Designing an antibody against Centromere protein X

The target is Centromere protein X: MAEKDEEICFKKDTISKLLSSLFKEDKTKLSGDAVLLMAEMLKVFVQEAAVRSQKQAESEDCDQVDIEHFEKILPQLLLDF

The starting antibody Fv, numbered sequentially along each chain: VH: EVKLLESGPGLVQPSQTLSLTCTVSGFLFDFGKNSWVRQPPGKGLEWIAAIGADDTTAYNSALKSRLSINRDTSKSQVFLKMNSLQTEDTAIYFCTRSEPFRPLPYWGPGTMVTVSS VL: DIQMTQSPPSLSASLGDKVTITCQASQDIGGSLAWYQQKPGKAPRQLIRYTDLLLLGTPSRFSGSGSGRDFSFSISNVASEDIASYYCLQTLSGYTFGAGTKLEIK

All structures and effects here are computed, by comparing predicted interfaces, and none is measured.

Would aspartate in place of heavy Pro100, with methionine in place of heavy Phe101, leave binding unaffected? No, predicted binding drops sharply. In the starting design, the current lead, these CDR-H3 residues cover a largely hydrophobic patch: Pro100 meets target Met41 and Phe81, and Phe101 meets target Val44, Phe45, Glu48, Leu77, Asp80 and Phe81. The variant cannot be placed reliably, perhaps because the patch suits neither a charge nor the loss of a ring.

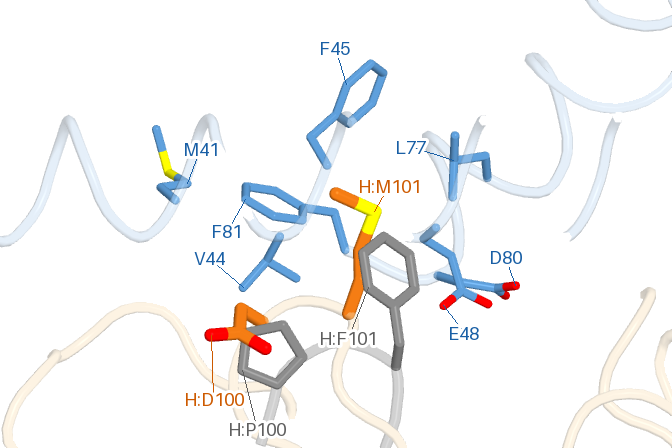
Methionine in place of heavy Phe101 and aspartate in place of heavy Pro100 near target Met41, Phe45 and Phe81, with old side chains gray, new ones orange and target residues blue. Dashes in these pictures mark polar contacts in a single prediction; the description keeps to bonds found in a majority of the models.

Would glutamine in place of heavy Glu99, with histidine in place of light Tyr50, compromise the antibody's hold? Yes, the predicted hold weakens. Glu99 has no stable contact, but Tyr50 in CDR-L2 lies against target Arg52. A smaller ring may support that arginine less well, though the variant's position is too uncertain to tell.

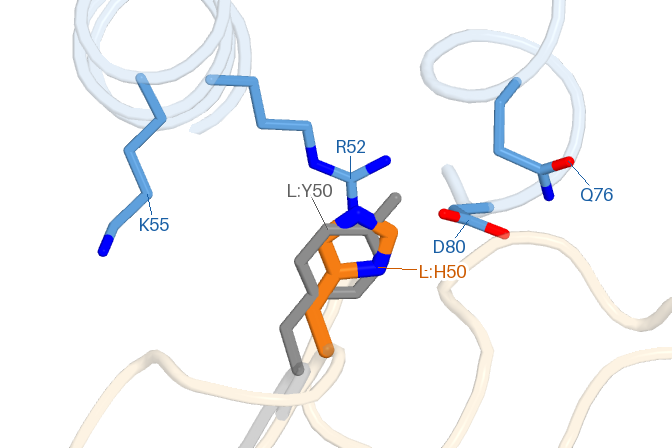
Histidine in place of light Tyr50, near target Arg52 and Lys55.

Does serine in place of heavy Phe29, with phenylalanine in place of heavy Tyr106, strengthen binding? No, modelled binding is far weaker, with no dependable placement. Tyr106 makes no lasting contact, whereas Phe29 in CDR-H1 rests on helical target residues Leu36, Leu37 and Glu40. Small, polar serine would probably leave those leucines uncovered.

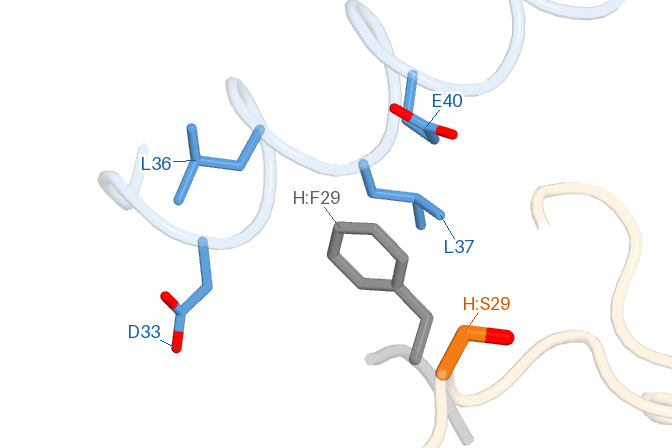
Serine in place of heavy Phe29, overlaid on the earlier pose beside target Leu36, Leu37 and Glu40.

What is the effect of leucine in place of heavy Phe101, with isoleucine in place of light Leu56? It is strongly unfavourable in the prediction, and the binding position becomes uncertain. Leu56 has no regular contact to lose. Leucine at 101 is still hydrophobic, so the patch around target Phe45 may need the ring's shape as well.

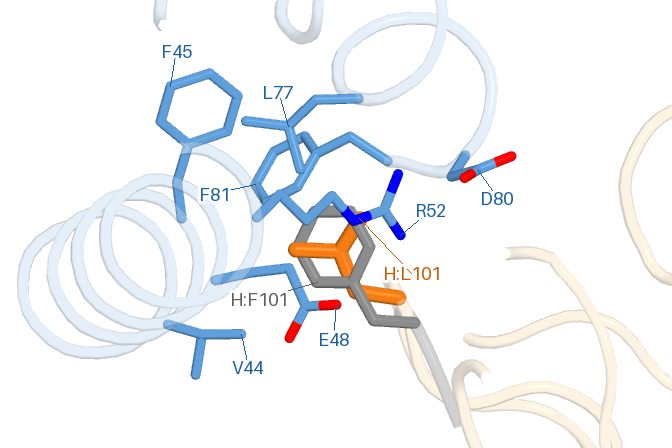
Leucine in place of heavy Phe101, near target Phe45, Leu77 and Phe81.

Is the combination of tyrosine in place of heavy Glu99, threonine in place of heavy Tyr106 and histidine in place of light Arg49 enhancing, neutral or detrimental? It is predicted to be detrimental, and yields no trustworthy complex. Of the three, only the framework residue Arg49 has a steady contact, a salt bridge with target Glu48. Histidine, shorter and mostly uncharged, is unlikely to replace it.

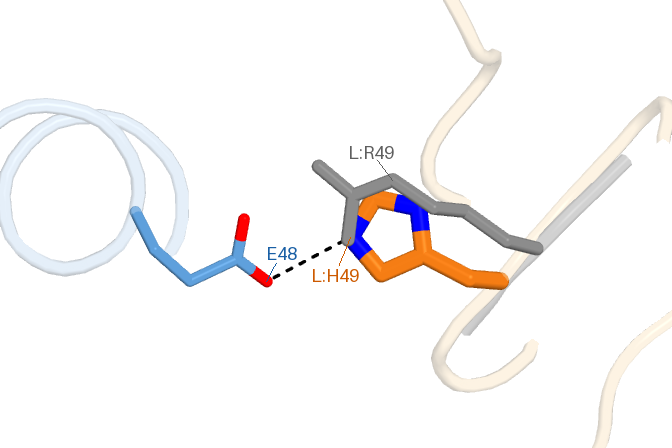
Histidine in place of light Arg49, with target Glu48.

Would phenylalanine in place of light Leu56, with isoleucine in place of light Leu92, leave binding unaffected? Yes, predicted binding is essentially unchanged. Position 56 stays out of contact, while position 92 in CDR-L3 goes from grazing target Gln76 to resting against it. Heavy Phe101 also gains a hydrogen bond between its backbone and that of target Asp80, without evident benefit.

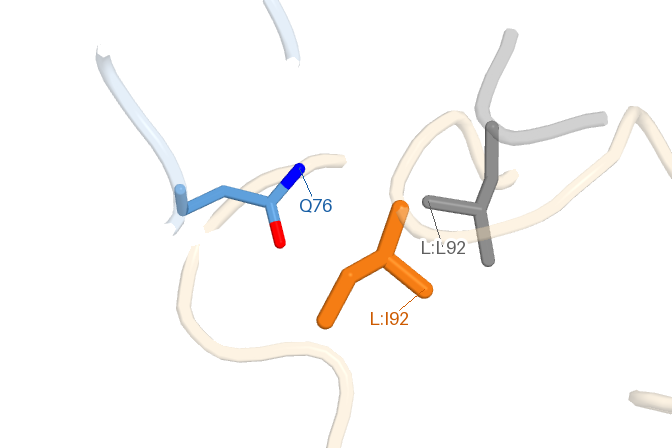
Isoleucine in place of light Leu92, with target Gln76.

Would arginine in place of both heavy Leu28 and heavy Phe101 compromise the hold? Yes, severely, according to the prediction, which finds no reliable arrangement. Leu28 has no consistent contact here. Despite target Glu48 and Asp80 nearby, a flexible, charged chain at 101 is probably a poor substitute for a ring among hydrophobic residues.

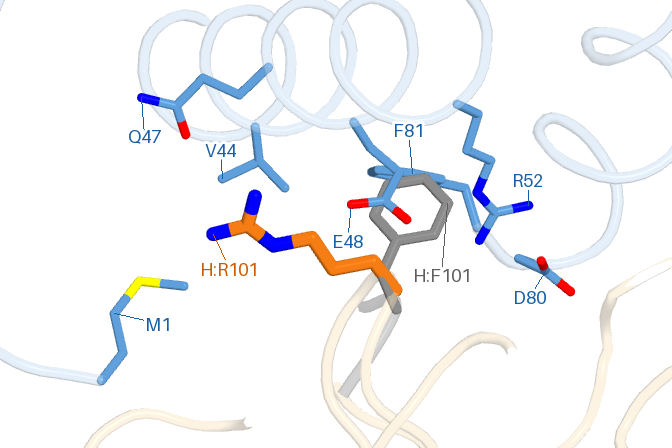
Arginine in place of heavy Phe101, near target Val44, Glu48, Asp80 and Phe81.

Does proline in place of heavy Phe31, with isoleucine in place of light Leu53, strengthen binding? No, computed binding stays roughly where it was. Proline gives up the ring's contacts with target Leu37 and Met41. Leu53 sits against target Val51, whereas isoleucine only brushes it and target Glu3, Glu48 and Lys55. The backbone bond to target Asp80 reappears, and the Phe31 ring seems dispensable.

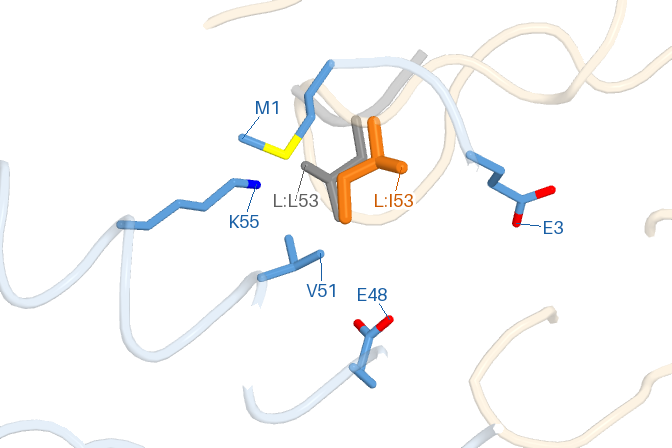
Isoleucine in place of light Leu53, near target Glu48, Val51 and Lys55.

How does aspartate in place of both heavy Leu28 and heavy Arg102 affect binding? The predicted effect is neutral. Neither position holds the target before or after, which may explain why the new charges are tolerated. Elsewhere, the backbone bond to target Asp80 forms, light Tyr50 reaches target Lys55 and light Leu92 settles against target Gln76, but the lead stands.

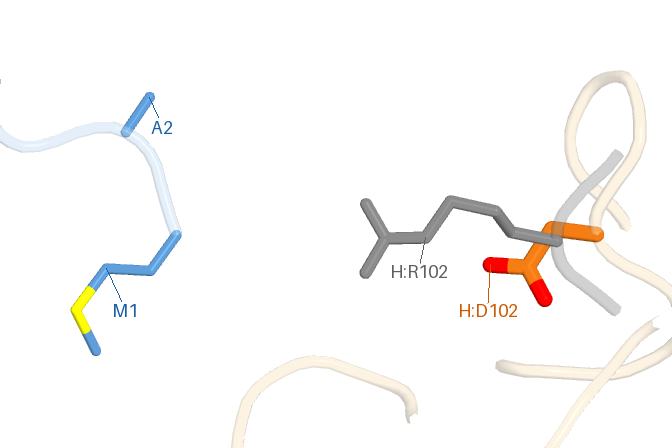
Aspartate in place of heavy Arg102, with target Met1 and Ala2.

Does tyrosine in place of heavy Leu28, with glycine in place of light Asp52, help, harm or make no difference? It harms predicted affinity and leaves the placement in doubt. Asp52 forms a salt bridge with target Lys55, which glycine cannot do. That loss is the likelier cause, as Leu28 has no steady contact in the current lead.

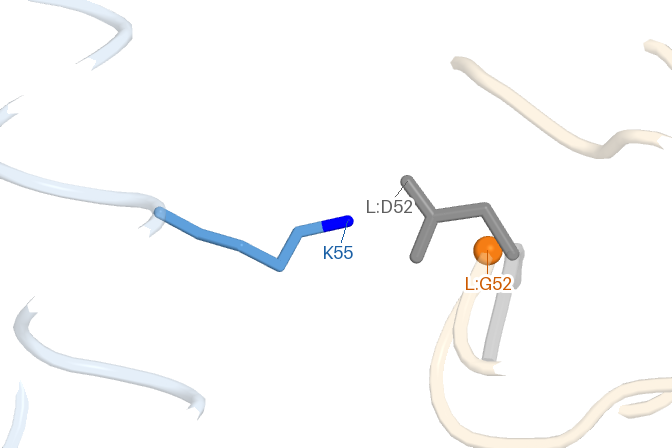
Glycine in place of light Asp52, with target Lys55.

Would proline in place of heavy Phe31, with tyrosine in place of light Leu92, leave binding unaffected? No, predicted binding rises, and this variant becomes the current lead. Where leucine only grazed target Gln76, Tyr92 lies against it and makes a hydrogen bond involving backbone atoms. Proline again loses target Leu37 and Met41, and heavy Pro100 also leaves Met41, while the Asp80 backbone bond and the contact of light Tyr50 with target Lys55 return. Since proline appeared earlier in a neutral pair, the broad tyrosine ring is the more plausible contributor, though it is not tested alone.

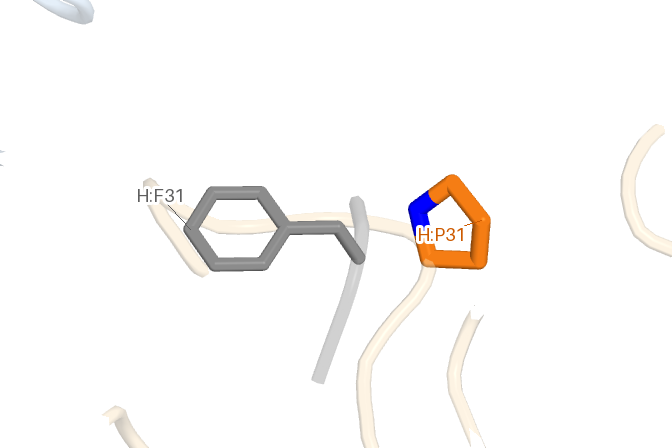
Proline in place of heavy Phe31, with the old binder overlaid on the new pose and no target residue near enough to draw.

Would isoleucine in place of heavy Leu28, aspartate in place of light Tyr50 and isoleucine in place of light Leu53 compromise the hold? Yes, the modelled hold is far weaker, with no credible placement. In the current lead, Leu28 touches target Leu37 and Glu40, Tyr50 touches target Arg52 and Lys55, and Leu53 touches target Val51 and Lys55. Isoleucine at 53 was tolerated before, and both replacements of Tyr50 accompany losses. This suggests that its large ring matters more than an opposite charge would.

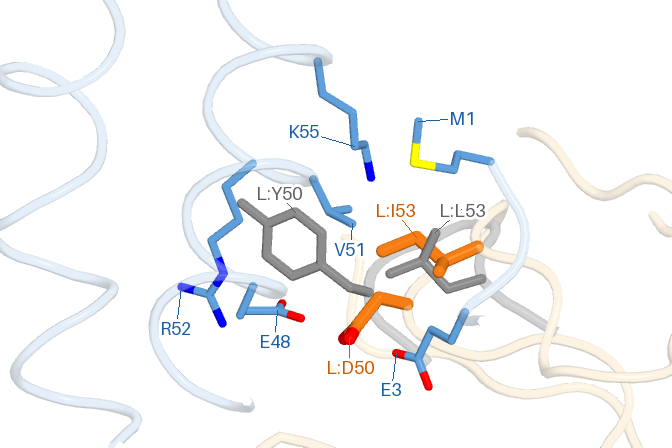
Aspartate in place of light Tyr50 and isoleucine in place of light Leu53, near target Val51, Arg52 and Lys55.

Does phenylalanine in place of heavy Leu28, with glutamine in place of light Arg49, strengthen binding? No, binding is predicted to weaken. Phenylalanine keeps the contacts with target Leu37 and Glu40, but neutral glutamine loses the salt bridge to target Glu48. That bridge appears to be worth more than any relief from removing a positive charge near target Arg52.

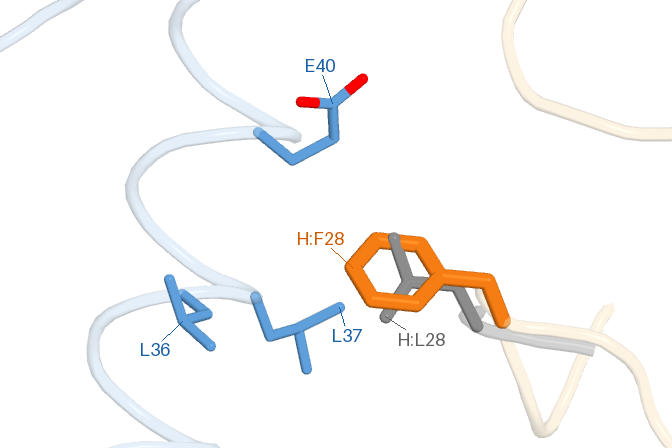
Phenylalanine in place of heavy Leu28, beside target Leu36, Leu37 and Glu40.

What is the effect of phenylalanine in place of heavy Asp30, serine in place of heavy Ala53 and isoleucine in place of light Leu53? It is favourable: predicted binding improves, and all three changes enter the current lead. Asp30 had no stable contact, but Phe30 lies across target Glu40, Met41 and Val44. Heavy Phe29 regains target Leu36 and Glu40, and heavy Pro31 reaches Met41. Heavy position 53 stays out of contact, and light Ile53 only skims target Val51, where leucine met both Val51 and Lys55. Trading an acid for a ring beside this partly hydrophobic helix probably explains the gain, although no variant isolates it.

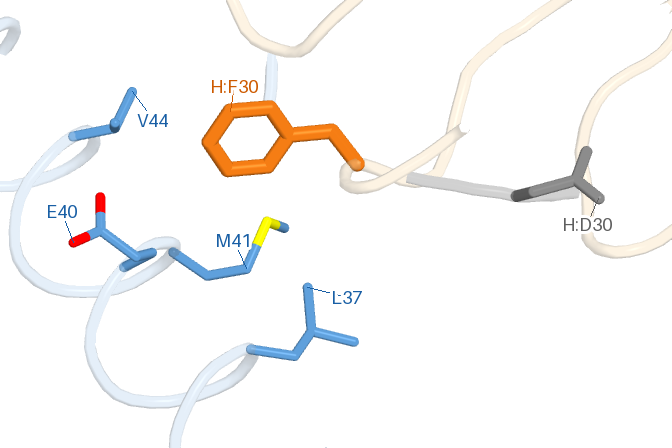
Phenylalanine in place of heavy Asp30 near target Glu40, Met41 and Val44, with the old binder overlaid on the new pose.

Is leucine in place of light Gly31, with arginine in place of light Ser93, enhancing, neutral or detrimental? It enhances predicted affinity, and both changes join the current lead. Neither original residue held the target. Now Leu31 in CDR-L1 leans on target Lys55, and Arg93 in CDR-L3 hydrogen bonds to target Gln76. Longer side chains seem to bridge the gaps, and either or both may contribute.

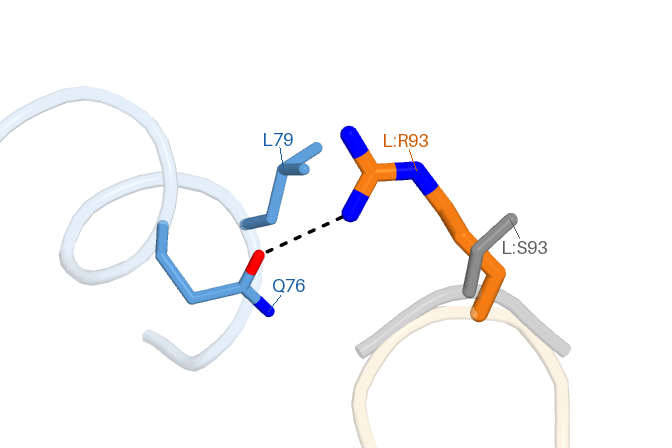
Arginine in place of light Ser93, near target Gln76 and Leu79.

Would tyrosine in place of heavy Phe101, glutamate in place of light Asp52 and valine in place of light Ile53 leave binding unaffected? No, predicted binding falls steeply. Tyr101 keeps the backbone bond but stops packing against target Phe45, Leu77 and Asp80, suggesting that its hydroxyl fits poorly. Glu52 preserves the salt bridge to target Lys55 but approaches the like charge of target Glu58. Val53 loses Lys55 and only grazes target Val51. Light Tyr50 also loses Lys55, and heavy Pro31 loses target Met41, so the blame may be shared.

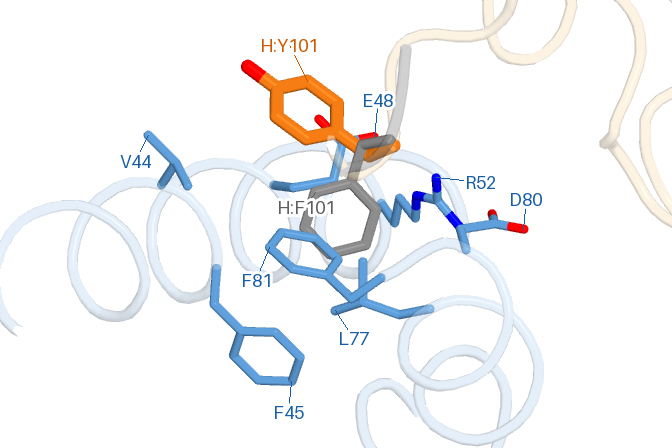
Tyrosine in place of heavy Phe101, near target Phe45, Leu77 and Asp80.

Would phenylalanine in place of heavy Leu104, with valine in place of light Leu33, compromise the hold? Probably not, as the predicted hold stays about the same. Neither position engages the target before or after, and the changes are not kept.

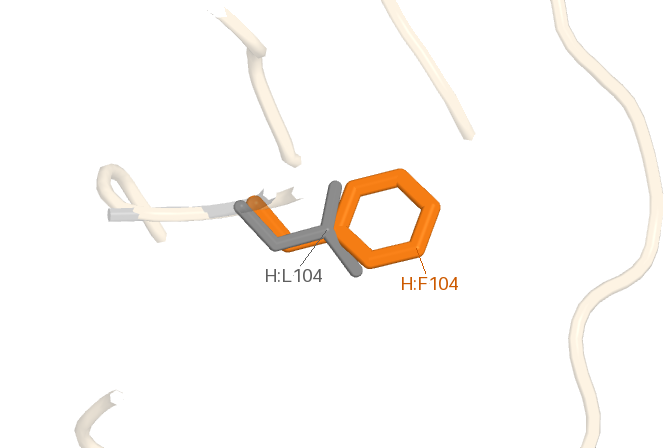
Phenylalanine in place of heavy Leu104, with no target residue near enough to draw.

The best design carries heavy Phe30, Pro31 and Ser53 with light Leu31, Ile53, Tyr92 and Arg93. Its interface is modelled with confidence, and it is predicted to bind far better than the start.

Its sequence: VH: EVKLLESGPGLVQPSQTLSLTCTVSGFLFFPGKNSWVRQPPGKGLEWIAAIGSDDTTAYNSALKSRLSINRDTSKSQVFLKMNSLQTEDTAIYFCTRSEPFRPLPYWGPGTMVTVSS VL: DIQMTQSPPSLSASLGDKVTITCQASQDIGLSLAWYQQKPGKAPRQLIRYTDILLLGTPSRFSGSGSGRDFSFSISNVASEDIASYYCLQTYRGYTFGAGTKLEIK

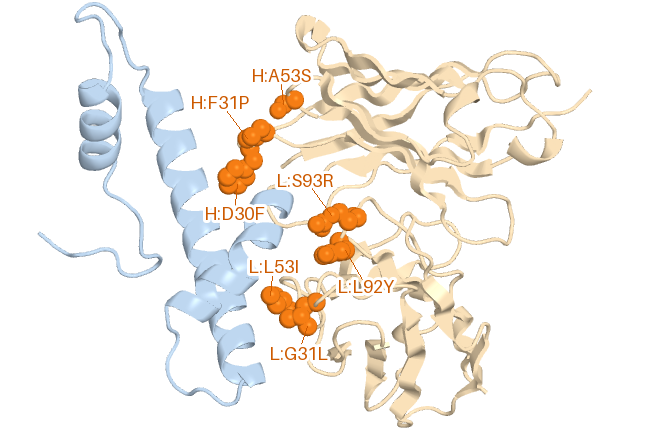
The final complex, with the target pale blue, the binder pale orange and the changed side chains as orange spheres.

The predictions favour a hydrophobic core: phenylalanine at heavy 101 against target Val44, Phe45, Leu77 and Phe81, proline beside it at heavy 100, and aromatic rings at heavy 29 and 30 along the helix from target Leu36 to Val44. They also favour light Arg49 and Asp52 paired with target Glu48 and Lys55, and the ring of light Tyr50 against target Arg52 and Lys55. Further gains accompany leucine at light 31, beside Lys55, and large side chains that hydrogen bond to target Gln76, as light Tyr92 and Arg93 do.

Because changes always came in groups, each preference is an inference. The predictions argue against replacing heavy Phe101, even with leucine or tyrosine, against shrinking heavy Phe29 or light Tyr50, and against removing either salt bridge.